# Side-chain substitutions in a minibinder against an Enterococcus avium DUF1642 protein

Target, the DUF1642 domain-containing protein from Enterococcus avium: MNKQEKEQLISFINEAKEDLSFDFGEYHRTHRGYVLGTKVIGYIKHLYEQQKVKARLAKHWDEDLGDCLWWDFPVEEPPYCGTPLDDDFPRYKTHFTELHIPDEVEEEPKWVVKVGNLYFCGWEDTTAQFVMNTVLGEDESIIKYKNEGTASSVAKNLGGTVEKV

Starting design, a minibinder of 70 residues: GLDLDRLRAMGLRVLVFVTFEPDPDDPDPNALRITIEVRIEDENGNDVSQYYVRDVRLALREARRLFGVN

## The site

The site centred on a target strand running from T127 to M132. The binder's first strand lay alongside it, with V14, V16, V18 and F20 forming backbone hydrogen bonds to target M132, F130, A128 and T126, respectively.

Side chains alternate between the two faces of a strand. On one face, binder V14, V16, V18 and F20 met target M132, L118, F130 and W123. On the other, binder R13 reached target D139 and S141, L15 touched V131, F17 lay against T127 and Q129, and T19 hydrogen-bonded to T127.

Every structure and binding outcome described here was computed, and none was measured. Each design was made from the best one so far, called the reference, and compared with it.

## V18I

Substituting isoleucine for V18, in the binder's first strand, left predicted affinity about the same. Either residue rested against target F130 and formed the backbone hydrogen bond with A128. Both are nonpolar and β-branched, which suits a strand, and the additional carbon apparently found room without adding anything useful. The starting design remained the reference.

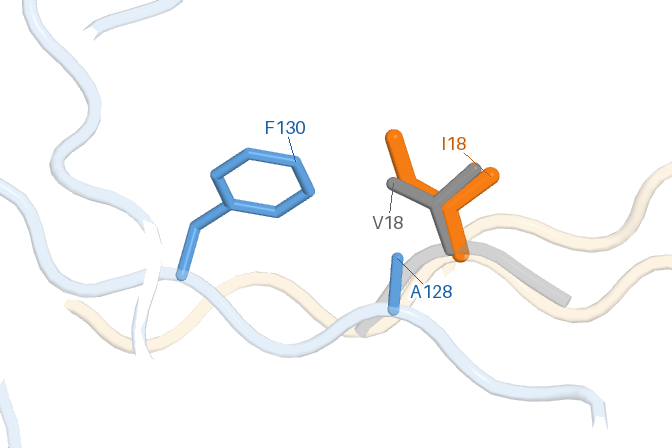
V18I beside target A128 and F130, with the old side chain in gray, the new one in orange and target residues in blue. Dashes in these pictures mark polar contacts in a single prediction; the discussion ignores those that don't recur across predictions.

## G11V/L15Y

With G11V in a binder loop and L15Y in the first strand, the modelled interaction became much weaker. G11 had made no steady contact with the target, whereas L15 had lain against target V131. The altered binder could not be placed with confidence. Valine may have restricted a loop that relied on glycine's flexibility, or tyrosine may have been too bulky beside V131, but the two effects could not be separated.

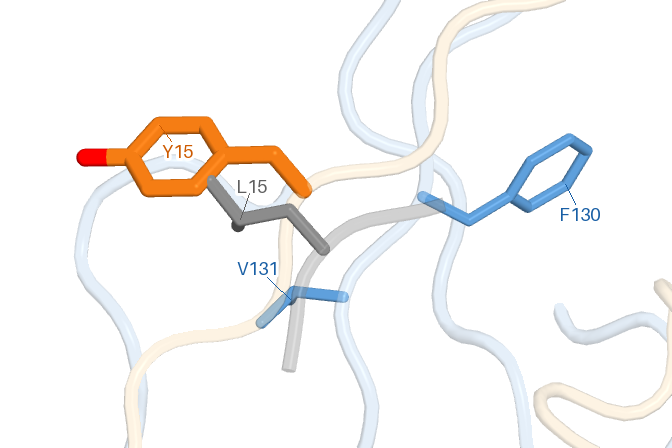
L15Y near target F130 and V131, with the variant laid onto the earlier design's pose.

## R13Y/R65L

The design combining R13Y in the first strand with R65L in the second helix came out far behind in the prediction. Binder R13 had formed a salt bridge with target D139 and a hydrogen bond with S141, while binder R65 had no consistent partner on the target. No reliable binding arrangement emerged afterwards. Tyrosine cannot supply the positive charge that complements aspartate, which offers a plausible explanation, although R65L may also have contributed.

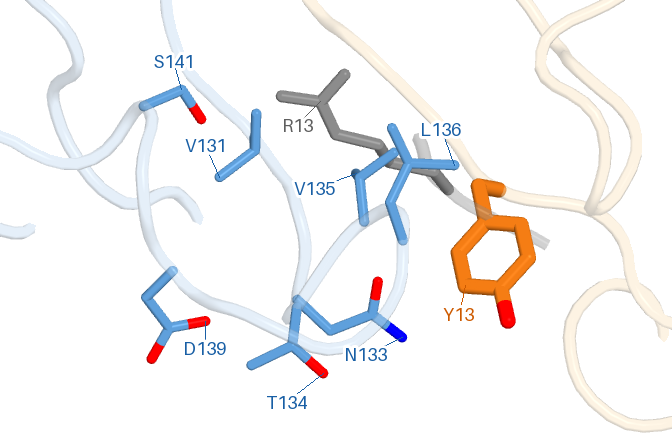
R13Y among target residues including V131, N133, D139 and S141.

## L66I

L66I, in the binder's second helix, made no appreciable difference to predicted affinity. The leucine had only grazed target residues K156 to G159, and the isoleucine made no lasting contact. Moving a branch point in so loosely engaged a side chain probably mattered little, and the substitution was not kept.

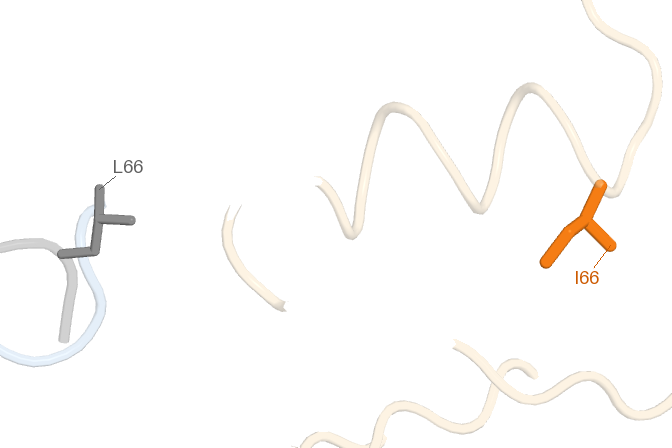
L66I, with the old binder laid onto the new pose and no target residue close enough to be drawn.

## V14Y/V16M

Two substitutions on the same face of the first strand, V14Y/V16M, raised predicted affinity sharply. Their immediate partners stayed the same: binder Y14 lay against target M132, binder M16 lay against target L118, and both kept their backbone hydrogen bonds.

The binder as a whole shifted, however, bringing its L2 onto target M132, its F20 onto target L158 and its L66 onto target V115. This wider hydrophobic contact may explain the gain, though the design alone did not show which substitution was responsible. V14Y/V16M became the reference.

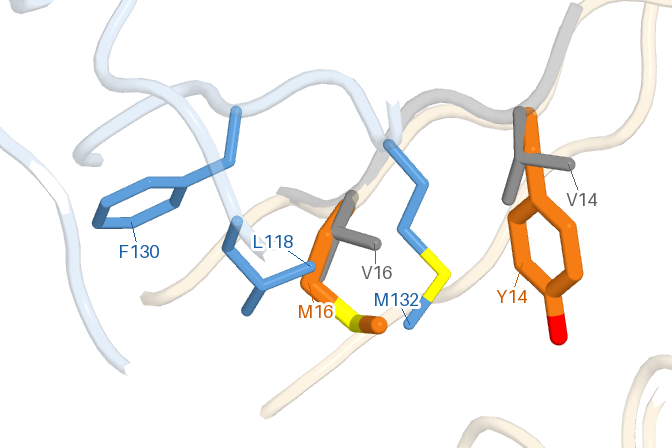
V14Y and V16M with target L118, F130 and M132.

## M16L/F17H

The modelled interaction weakened when the neighbouring strand substitutions M16L/F17H were added. Binder L16 still touched target L118 and now also touched F130, while H17 lay against target T127 and Q129 as the phenylalanine had. The contacts therefore did not explain the decline. Branched leucine may have fitted less well than flexible methionine, or histidine may have covered the surface less effectively. Neither was retained.

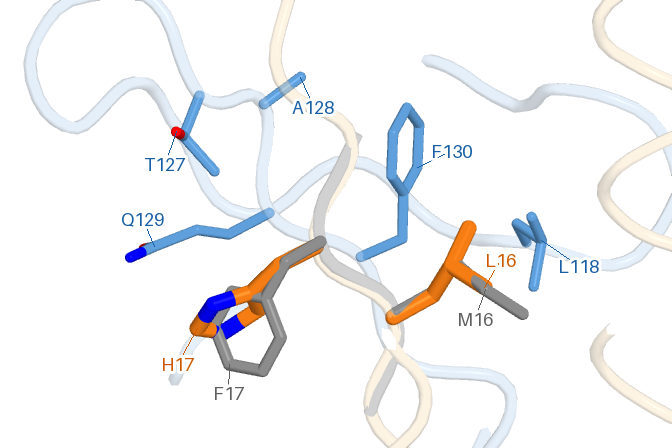
M16L and F17H with target L118 and residues T127 to F130.

## F67A

F67A, in the second helix, made the binder far less likely to bind, by the model. The phenyl ring had rested against target V115 and F130, and with only a methyl group left, the binder's position became uncertain. The ring probably helped anchor the helix to this hydrophobic patch, and it may have supported the binder's own fold as well.

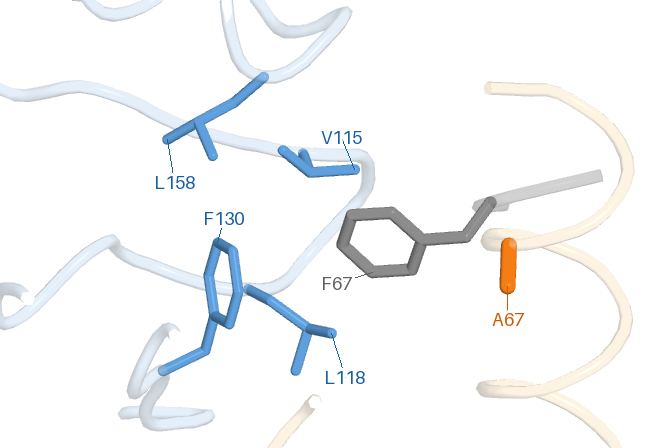
F67A facing target V115, L118, F130 and L158.

## M16Q/V18N

Predicted affinity fell with M16Q/V18N, which put two amide side chains in the first strand. They still met target L118 and F130, respectively, and their backbone pairing held. Elsewhere, binder R8 gained contact with target M132 and Y14 with L118, while binder L2, L15 and L66 parted from target M132, V131 and L118. Amides give up hydrogen bonds to water when buried against nonpolar groups, so preserved contacts may have concealed a poorer chemical match at either position.

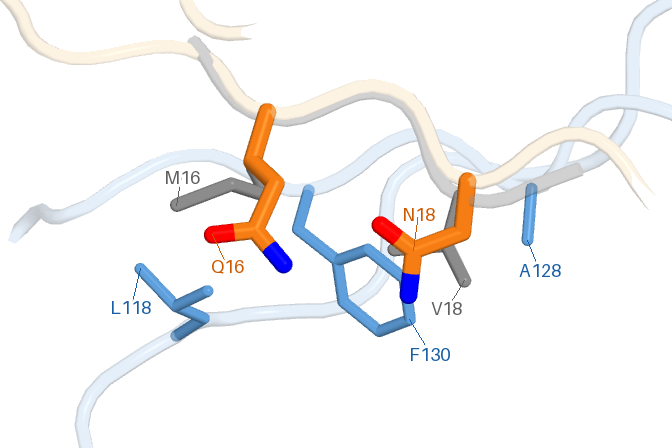
M16Q and V18N beside target L118, A128 and F130.

## V18Q

On its own, the strand substitution V18Q left the design far behind the reference in the prediction. Glutamine maintained the backbone hydrogen bond to target A128 but lost the valine's packing against F130. A new contact between binder F67 and target L118 evidently did not compensate. Since isoleucine had been tolerated, the likely difficulty was a longer, polar side chain in hydrophobic surroundings.

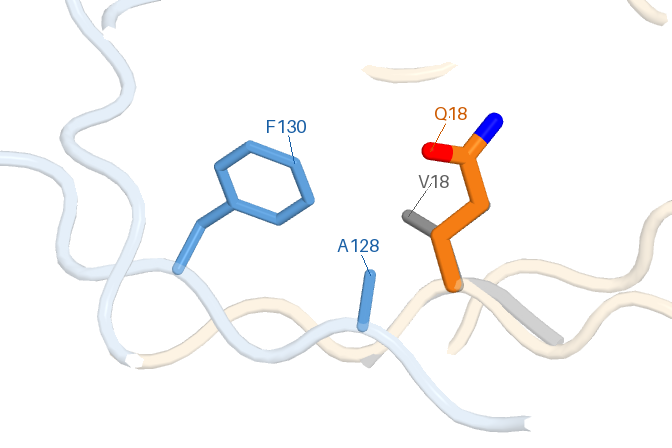
V18Q with target A128 and F130.

## Y14V

Y14V restored the original valine in the first strand, and the modelled interaction grew stronger. Valine kept both the backbone hydrogen bond and the packing with target M132. In addition, binder M16 now reached M132, and binder F67 reached target L118. The smaller residue may have let these groups settle more closely.

This design became the reference. It differed from the start only by V16M, so methionine alone was sufficient for the large predicted gain, and the accompanying tyrosine had been holding it back.

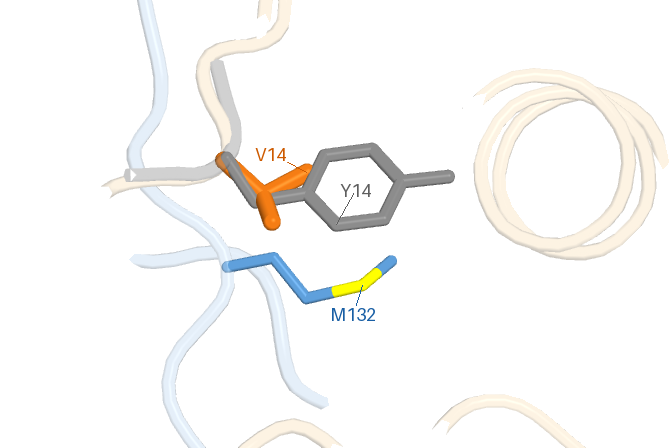
Y14V next to target M132.

## F67N

With F67N in the second helix, the design was less likely to bind, by the model. Phenylalanine had spanned target V115, L118 and F130, whereas the short, polar asparagine held no steady contact. Binder L2 also left target M132, and L66 left V115. Binder L12 and V14 formed backbone hydrogen bonds to target N133, with V14 packing there too, but these seemed a poor exchange for the hydrophobic contacts.

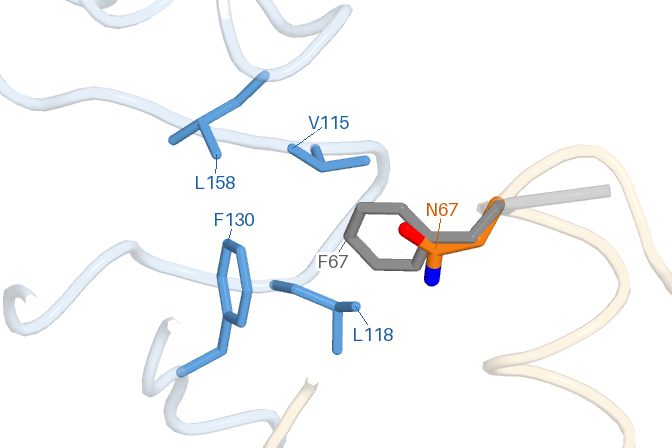
F67N with target V115, L118, F130 and L158.

## F67M

Placing methionine at the same helix position, F67M, lowered predicted affinity. Of the ring's target partners, it retained only V115. Binder L2 lost target M132 and binder L66 lost V115 and G116, while binder R8, L12 and V14 gained hydrogen bonds to target N133. Nonpolar character alone appeared insufficient, perhaps because a narrow, flexible chain cannot cover the patch as a broad ring does.

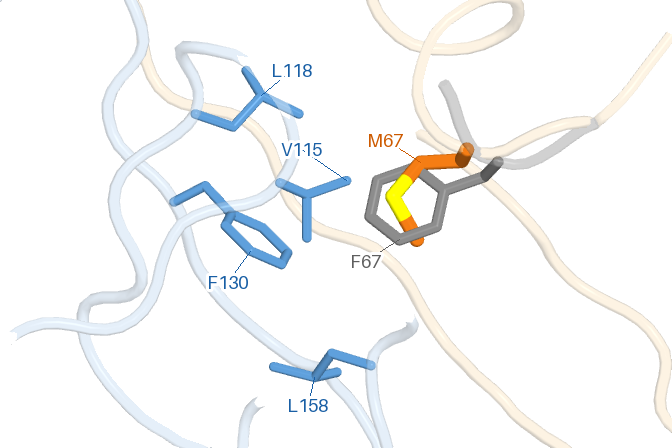
F67M opposite target V115, L118, F130 and L158.

## E21D/F67H

E21D in the first strand, together with F67H in the second helix, came out behind in the prediction. Binder D21 formed a hydrogen bond to target T126, which the glutamate had scarcely reached. H67, however, only brushed target V115 and L118 and no longer packed against F130. Contacts with target N133 appeared again, and binder L2 again left target M132. Histidine's smaller, more polar ring was the likelier cause, given the other results at position 67, though its effect was not isolated.

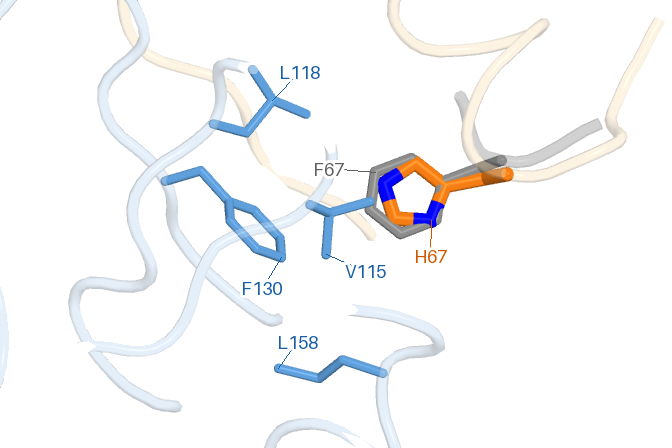
F67H near target V115, L118, F130 and L158.

## L2F

Predicted affinity dropped steeply with L2F, in the binder's N-terminal loop. Leucine had leaned on target M132, but phenylalanine found no stable contact. Binder L4, V14, M16 and E62 also gathered around that methionine in the reference, so there may have been too little room for a rigid ring. The lost contact did not obviously account for so large a decline.

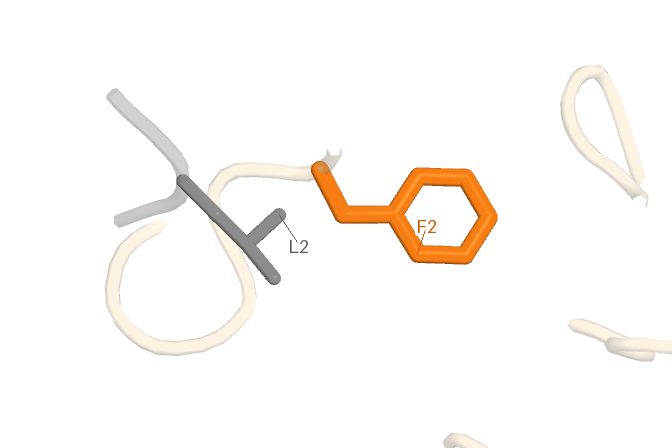
L2F, with the old binder superimposed on the new pose and no target residue near enough to show.

## F20H/E21R

The first-strand pair F20H/E21R greatly weakened the modelled interaction. Binder H20 stayed against target W123 and added a hydrogen bond to the backbone of T126, but it lost target L158. R21 had no steady partner, where glutamate had lightly touched T126. The binder also shifted, separating its L2 and M16 from target M132 and its L66 from target V115. A phenyl ring bridging W123 and L158 may have helped hold the reference orientation, although the charge reversal at position 21 could also have mattered.

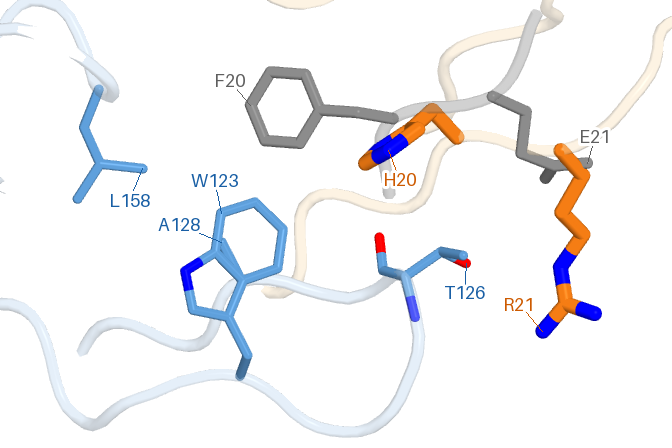
F20H and E21R with target W123, T126, A128 and L158.

## F17Y/V18A

The design carrying F17Y/V18A in the first strand finished about level with the reference in the prediction and was not adopted. Tyrosine preserved the ring's contacts with target T127 and Q129. Alanine kept the backbone bond to target A128 but no longer reached F130. Binder M16 also lost target M132, and binder F20 lost a backbone hydrogen bond to T126.

Unless tyrosine offset a cost, packing between binder position 18 and target F130 was dispensable. This suggested that V18Q had suffered more from introducing an amide than from losing that contact.

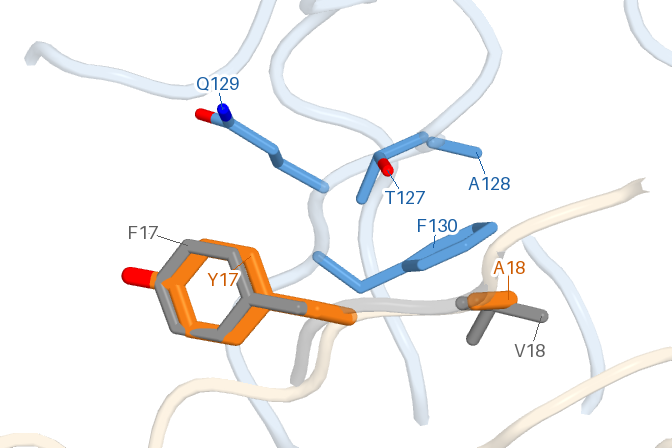
F17Y and V18A along target T127, A128, Q129 and F130.

## The resulting design

The best design overall was the one produced by Y14V: GLDLDRLRAMGLRVLMFVTFEPDPDDPDPNALRITIEVRIEDENGNDVSQYYVRDVRLALREARRLFGVN

Its only difference from the start was V16M. It came out far ahead of the starting design in the prediction, and its interface was modelled with confidence.

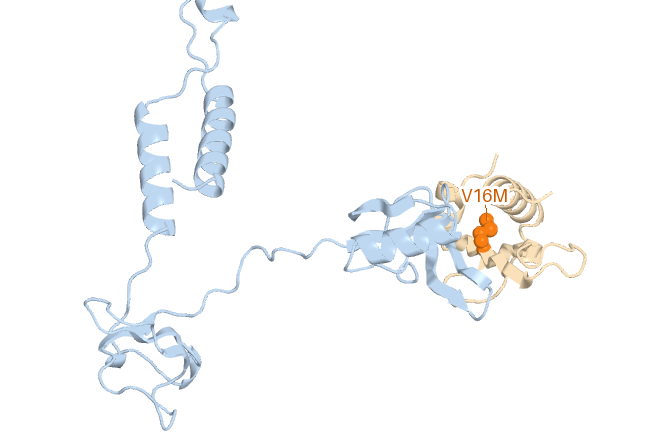
The whole final complex, with the target in pale blue, the binder in pale orange and the V16M side chain as orange spheres.

## What this target wants from a binder

The predictions favored a binder strand paired with target T126 to M132, supported by hydrophobic contacts from the second helix. The best-supported choices were methionine at binder position 16, reaching target L118 and M132, and phenylalanine at 67, covering target V115, L118 and F130. Alanine, asparagine and methionine at 67 all lowered predicted affinity, as did a pair containing histidine there. Around target M132, aliphatic residues were preferred to aromatic ones: leucine at binder position 2 and, alongside M16, valine at 14.

Paired substitutions gave more tentative support for keeping binder R13 opposite target D139, F20 against target W123 and L158, L15 against target V131, and glycine at binder position 11. Position 18 accepted valine, isoleucine or, together with Y17, alanine. The predictions argued against amides on the strand's hydrophobic face, and against trading nonpolar packing for extra hydrogen bonds at the edges of the site.